# Shaping a nanobody against insulin receptor-related protein

The target is a fibronectin type-III domain of human insulin receptor-related protein: QTRTLRFVSNVTEADRILLRWERYEPLEARDLLSFIVYYKESPFQNATEHVGPDACGTQSWNLLDVELPLSRTQEPGVTLASLKPWTQYAVFVRAITLTTEEDSPHQGAQSPIVYLRTLPA

The starting nanobody is: EVQLVESGGGVVQPGRSLRLSCAASGFTLRLRYMHWVRQAPGKGLEWIGNINFFGLTKYNPSLKSLVTISRDDSTNTLYLQMNSLRAEDTAIYYCARSRGSRSDFDYWGKGTLVTVSS

Predicted starting complex, target first:
């Protein structure tokens, strides 16, 4: 889909996951404000995009506001640090955009949830 | 009309704490990246930190342990808490708005002067 971001790289280590995803050019008249990476421990591949607590008892997502790359030609990325070894994490990223006339930021393109397991210690 | 008005500056003794305020009008402060920036006499601008629309903060690493940025959504006001003030913290302190997470500032306040002296 034209609104889908894709991770181009996801390198796992024992205590971190190094992520990069494709460049994002918002629709005309919108500014890219940030990328927000969502991640959490997810022992099963059953996470949903619903952020915050829900009736299903899923762990809340951790949010990381990712600094935009210095150049628009660079792929954005971030390192998720201080992770538990040998642990599966669910991860996805959203672009956040705004027009000059808007009251509030909009969610732009988003990635599917990916599941990544850190290495043993 | 977008306006940013800083207040709370003044003369303060070294080692003391001070909280600066930035009242915003013409927009909803919570929905923007908001920053504090300072300029010491004879020096360039120094970025202090920001707060995003989720309430996540980032700080200049050299100031990280000395400052806290917060906001009050009900009064549309941004705050800068400064602790253990030193003479080198003497500066004009500005609040500023950006569209992205860094230095693309579109609106600035008038600034408030903080003088740290014995």
């Amino acid at each position: 889909q034209t609104r889908t971001l894709r991770f181009v790289s996801n390198v796992t280590e024992a205590d971190r996951i190094l992520l990069r995803w494709e460049r994002y050019e918002p629709l005309e008249a919108r500014d890219l404000l940030s990328f927000i990476v969502y991640y959490k421990e997810s022992p099963f591949q059953n996470a949903t995009e619903h952020v915050g607590p829900d009736a299903c008892g899923t762990q809340s997502w951790n949010l990381l506001d990712v600094e935009l790359p210095l150049s628009r030609t660079q792929e954005p990325g971030v390192t998720l640090a201080s992770l538990k070894p040998w642990t599966q994490y669910a991860v996805f990223v959203r672009a956040i955009t705004l027009t000059t006339e808007e009251d509030s930021p909009h969610q732009g393109a988003q990635s599917p949830i990916v599941y990544l397991r850190t290495l043993p210690a | 009309e977008v306006q940013l008005v800083e207040s709370g500056g003044g003369v303060v003794q070294p080692g003391r704490s001070l909280r600066l305020s930035c009242a915003a009008s013409g927009f909803t402060l919570r929905l923007r990246y908001m920053h504090w920036v300072r300029q010491a006499p004879g020096k360039g601008l120094e970025w202090i930190g920001n707060i995003n629309f989720f309430g996540l903060t980032k700080y200049n690493p050299s100031l990280k342990s000395l400052v806290t940025i917060s906001r009050d959504d009900s009064t549309n006001t941004l705050y800068l808490q400064m602790n253990s003030l030193r003479a080198e913290d003497t500066a004009i302190y500005y609040c500023a708005r950006s569209r992205g997470s860094r230095s693309d500032f579109d609106y600035w306040g008038k600034g408030t002067l903080v003088t740290v002296s014995s």

The target site combines hydrophobic strand residues (Leu33, Ile36, Leu63, Ile96) with polar Ser34, acidic Asp31, Asp65 and Glu67, and a loop carrying Asp103, Ser104 and Pro105. Numbering is sequential along each chain and follows no antibody scheme.

All structures and binding effects here are computed, so experiments might tell a different story. Each variant is built on and compared with the reference, the best design so far.

## Phenylalanine 54 to leucine

In the binder's CDR2, Phe54 rests against the target's Ile36 and Leu63. Does this patch need an aromatic ring?

The substitution is predicted to improve binding, and the variant becomes the reference. Leu54 touches Ile36 but leaves Leu63, so a smaller hydrophobic group may simply fit more comfortably.

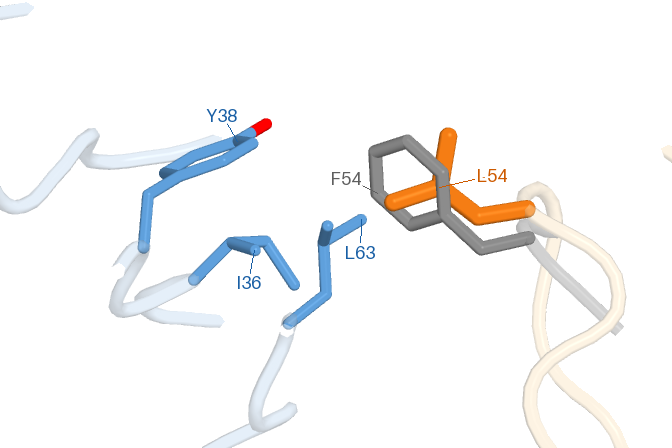
Phenylalanine 54 (gray) to leucine (orange), with the target's Ile36, Tyr38 and Leu63 in blue. In every panel, a dashed line is a polar contact in that particular model; the description keeps to bonds found in a majority of the models.

## Leucine 31 to asparagine

Leu31 of CDR1 lies against the target's Ser104 and Pro105. How does a polar amide fare there?

The modelled interaction probably gets weaker, so the reference stands. Asn31 touches the same residues, perhaps suiting the proline ring less well. Elsewhere, the binder's Arg102 gains a salt bridge to the target's Glu67.

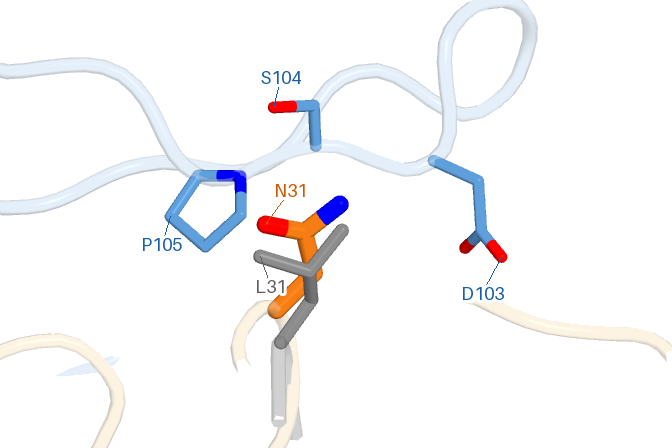
Leucine 31 to asparagine, beside the target's Asp103, Ser104 and Pro105.

## Lysine 58 to histidine

Lys58 of CDR2 leans on the target's Asp65 and hydrogen-bonds to its backbone. Can histidine do that job?

This change is predicted to destabilize the complex greatly and is dropped. No reliable bound arrangement emerges, but histidine plausibly lacks the necessary reach and steady positive charge.

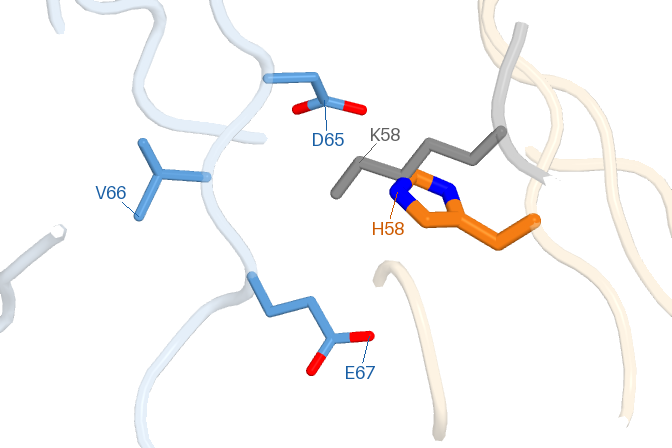
Lysine 58 to histidine, near the target's Asp65, Val66 and Glu67.

## Serine 101 to leucine

Ser101 of CDR3 hydrogen-bonds to the target backbone at Leu33, Val66 and Leu68 and touches Ser34. What happens with a larger, nonpolar residue?

Leucine is expected to hurt, and serine stays. The variant cannot be placed with confidence; losing the hydroxyl while crowding a snug site is a likely cause.

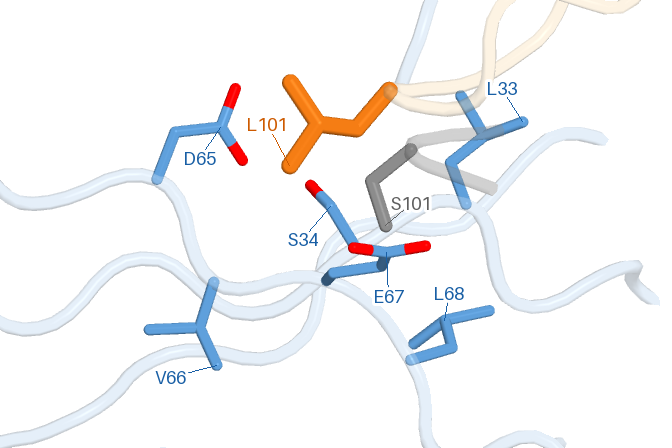
Serine 101 to leucine, among the target's Leu33, Ser34, Val66 and Leu68.

## Tyrosine 33 to isoleucine

The binder's Tyr33 hydrogen-bonds to the target's Ser34 and Asp65 and presses against the latter. Is hydrophobic bulk enough here?

The modelled interaction gets much weaker, so tyrosine is retained. The new geometry is uncertain, but isoleucine has no hydroxyl to offer those polar partners, which may explain the loss.

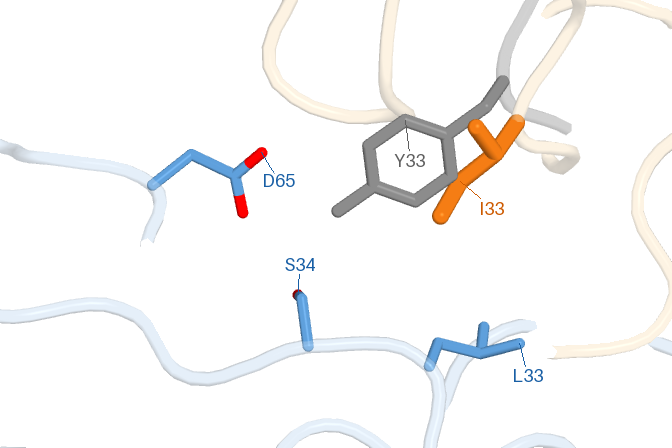
Tyrosine 33 to isoleucine, with the target's Leu33, Ser34 and Asp65.

## Leucine 31 to asparagine and glycine 100 to leucine

The binder's Leu31 meets the target's Ser104 and Pro105, while Gly100 of CDR3 only grazes the target's Leu33. What comes of changing both?

The pair is predicted to boost binding, and both substitutions enter the reference. Asn31 keeps the loop contacts and hydrogen-bonds to the backbone of the target's Asp103. Leu100 settles against Leu33, as do the binder's Phe53 and Arg99. Arg102 gains its salt bridge to Glu67, while Tyr33 loses its bond to Ser34.

Since asparagine alone is probably unfavorable, the gain seems to depend on Leu100 covering a hydrophobic surface. Leu100 is not tested alone, however, and the two may cooperate.

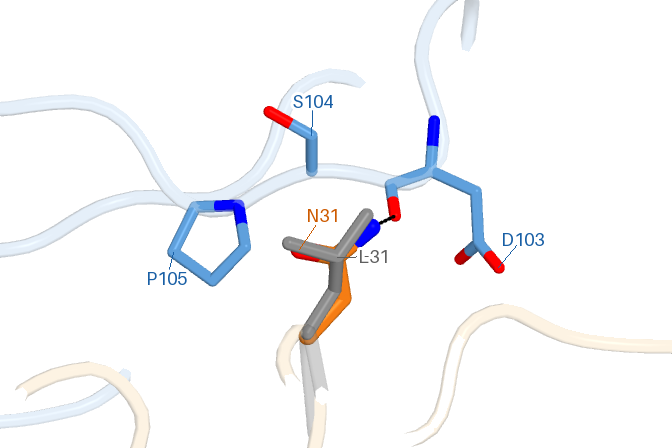
Leucine 31 to asparagine, shown with the target's Asp103, Ser104 and Pro105.

## Leucine 56 to valine

Leu56 of CDR2 sits against the target's Leu63. Does shortening it matter?

Predicted binding is essentially unchanged, and leucine stays. Val56 still reaches Leu63 and also touches the target's Asp65, suggesting that either aliphatic side chain serves.

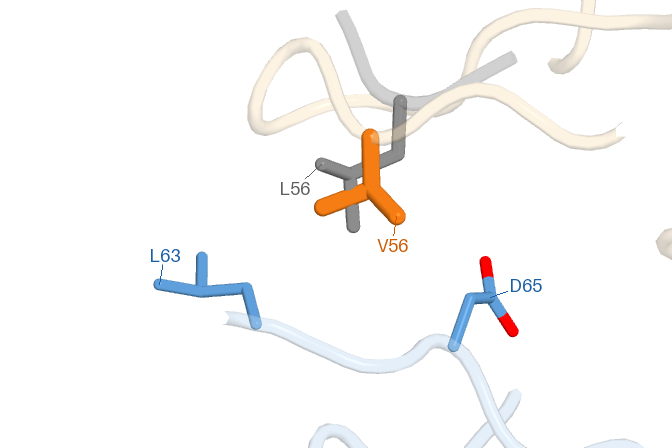
Leucine 56 to valine, beside the target's Leu63 and Asp65.

## Asparagine 31 to lysine

The binder's Asn31 lies along target residues Asp103 to Pro105, bonding to the Asp103 backbone. What does a positive charge do near this acidic loop?

The modelled interaction is about as strong as before, so the reference holds. Lys31 trades those contacts for a hydrogen bond to the backbone of the target's Thr100. The binder's Arg30 and Phe53 pick up the target's Ser104, which may help compensate.

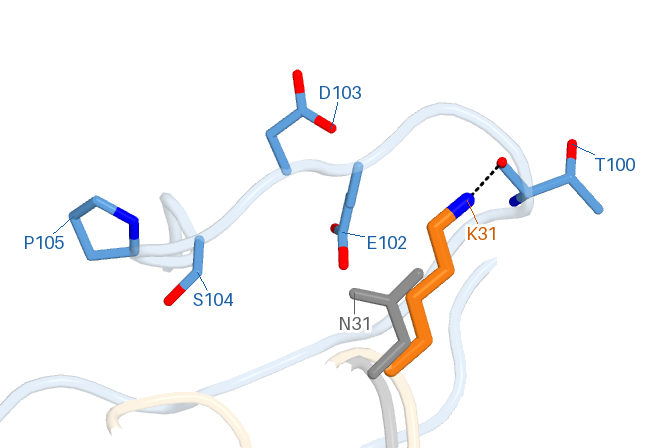
Asparagine 31 to lysine, with the target's Thr100 and Glu102 through Pro105.

## Asparagine 31 to methionine

Can a flexible, nonpolar side chain replace Asn31 and its backbone bond along that same target loop?

Methionine is predicted to diminish binding and is set aside. It merely brushes the target's Leu33 and Leu98 through Thr100. As with lysine, Phe53 loses Pro105 and Arg102 loses its salt bridge, but methionine makes no replacement hydrogen bond, a possible reason for the difference.

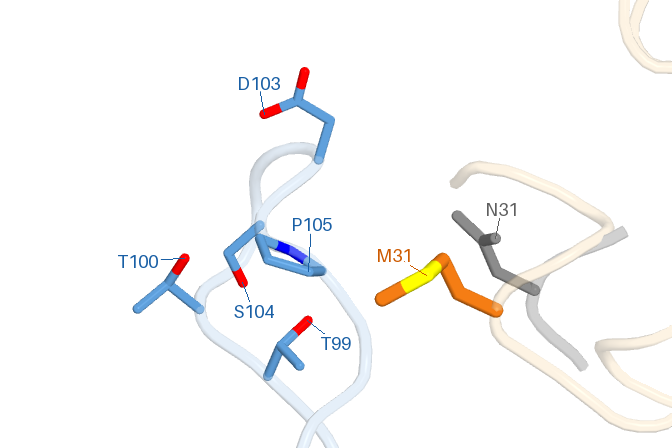
Asparagine 31 to methionine, near the target's Thr99, Thr100 and Asp103 through Pro105.

## Arginine 32 to histidine

Arg32 of CDR1 makes glancing contact with the target's Leu98 and Asp103. How much do its length and charge count?

The substitution is expected to make little difference and is not adopted. His32 has no lasting target contact, suggesting that this position contributes little.

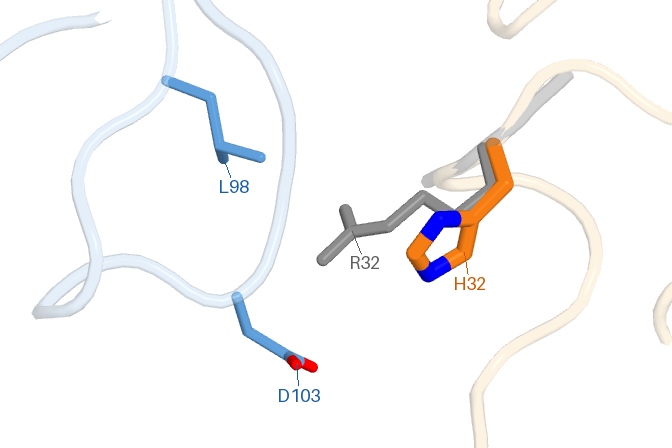
Arginine 32 to histidine, with the target's Leu98 and Asp103.

## Phenylalanine 53 to valine

Phe53 of CDR2 touches the target's Leu33, Ile96 and Pro105. Will a smaller hydrophobic residue serve, as it does next door?

Valine is predicted to impair binding severely, so phenylalanine remains. There is no trustworthy bound structure to inspect, but valine is presumably too short to span strands and loop.

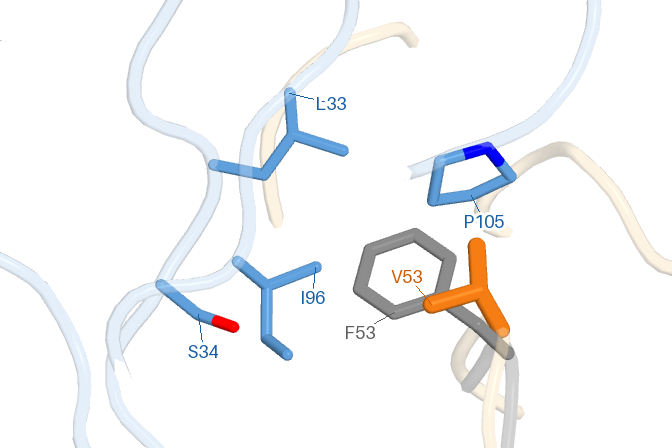
Phenylalanine 53 to valine, among the target's Leu33, Ser34, Ile96 and Pro105.

## Arginine 102 to tyrosine

Arg102 of CDR3 lies against the target's Glu67 and forms a salt bridge with it. Can a neutral ring stand in?

The modelled interaction gets weaker, and arginine is kept. Tyr102 still touches Glu67, but the lost charge pairing is a likely cost. The binder's Phe53 and Arg99 also slip off the target's Leu33.

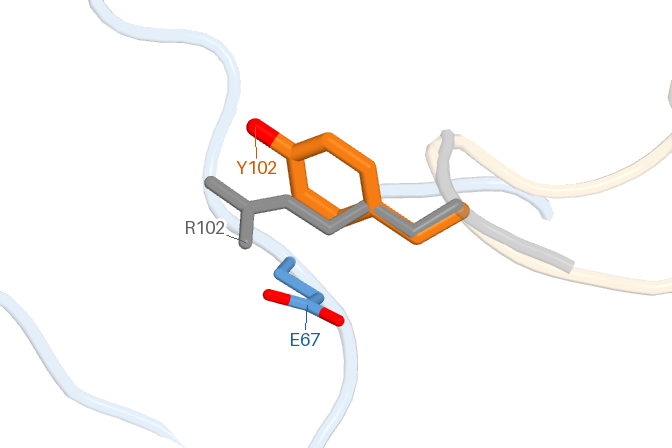
Arginine 102 to tyrosine, beside the target's Glu67.

## Arginine 99 to histidine

Arg99 of CDR3 forms a salt bridge with the target's Asp31 and contacts its Leu33. Does this arginine behave like Arg102?

Predicted binding hardly moves, and the reference is unchanged. His99 keeps the Leu33 contact without the salt bridge, so that charge pair appears dispensable.

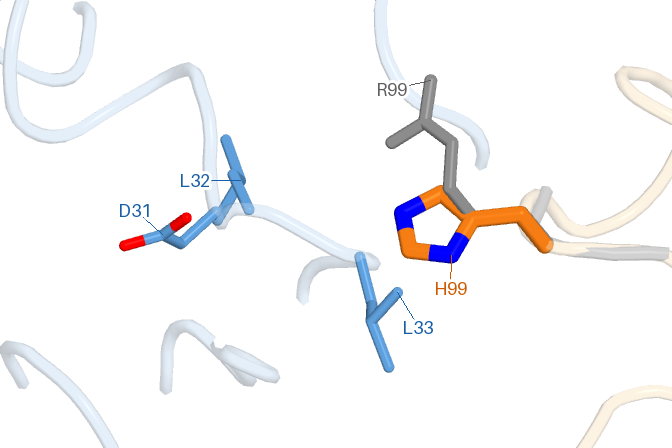
Arginine 99 to histidine, with the target's Asp31, Leu32 and Leu33.

## Threonine 57 to leucine

Thr57 of CDR2 has no persistent contact with the target. What follows from making it more hydrophobic?

Leucine is expected to help slightly and joins the reference. Leu57 also stays clear of the target, and the binder's Phe53 loses the target's Leu33, so the contacts do not explain the gain.

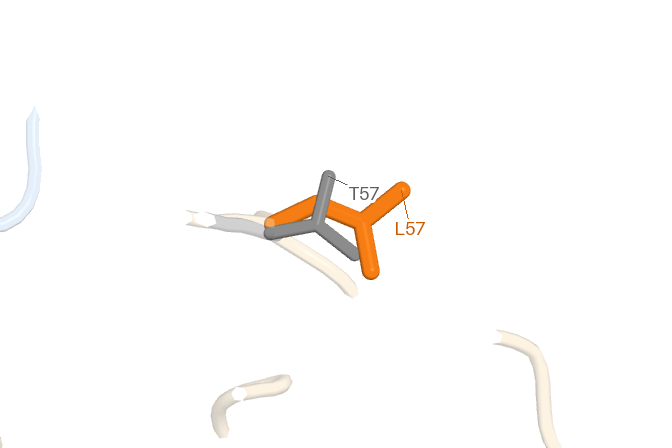
Threonine 57 to leucine, with no target residue near enough to show.

## What the target wants

The best design overall is: EVQLVESGGGVVQPGRSLRLSCAASGFTLRNRYMHWVRQAPGKGLEWIGNINFLGLLKYNPSLKSLVTISRDDSTNTLYLQMNSLRAEDTAIYYCARSRLSRSDFDYWGKGTLVTVSS

It combines leucine 31 to asparagine, phenylalanine 54 to leucine, threonine 57 to leucine and glycine 100 to leucine. Its modelled interaction is far stronger than the starting nanobody's, with moderate confidence in the predicted interface.

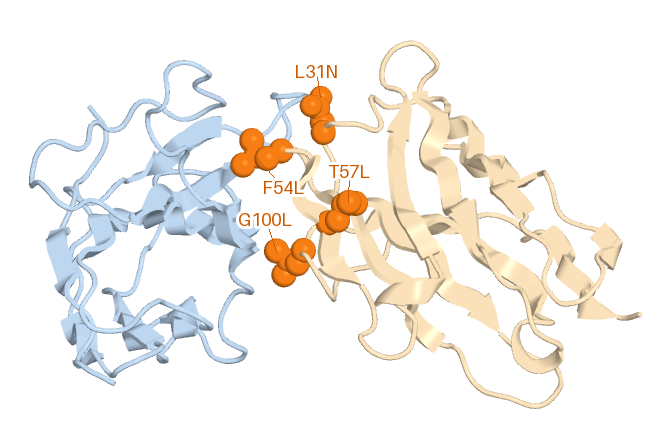
The final complex, with the target pale blue, the binder pale orange and the substituted side chains as orange spheres.

The predictions favor a polar core in the binder: Tyr33 and Lys58 hydrogen-bonding to the target's Asp65, and a small Ser101 able to bond to target backbone. Around it, they favor hydrophobic binder residues sized to their target partners: aromatic Phe53 on Ile96 and Pro105, Leu54 on Ile36, leucine or valine 56 on Leu63, and Leu100 on Leu33.

Alongside Leu100, binder position 31 does better with a hydrogen-bond donor, asparagine or lysine, than with methionine. Arginine is preferred over tyrosine at 102, although the final model shows it touching Glu67 without a salt bridge. Positions 32 and 99 tolerate histidine. Above all, the predictions argue against removing the hydroxyl-bearing ring at 33, shrinking 53 or shortening the charged side chain at 58.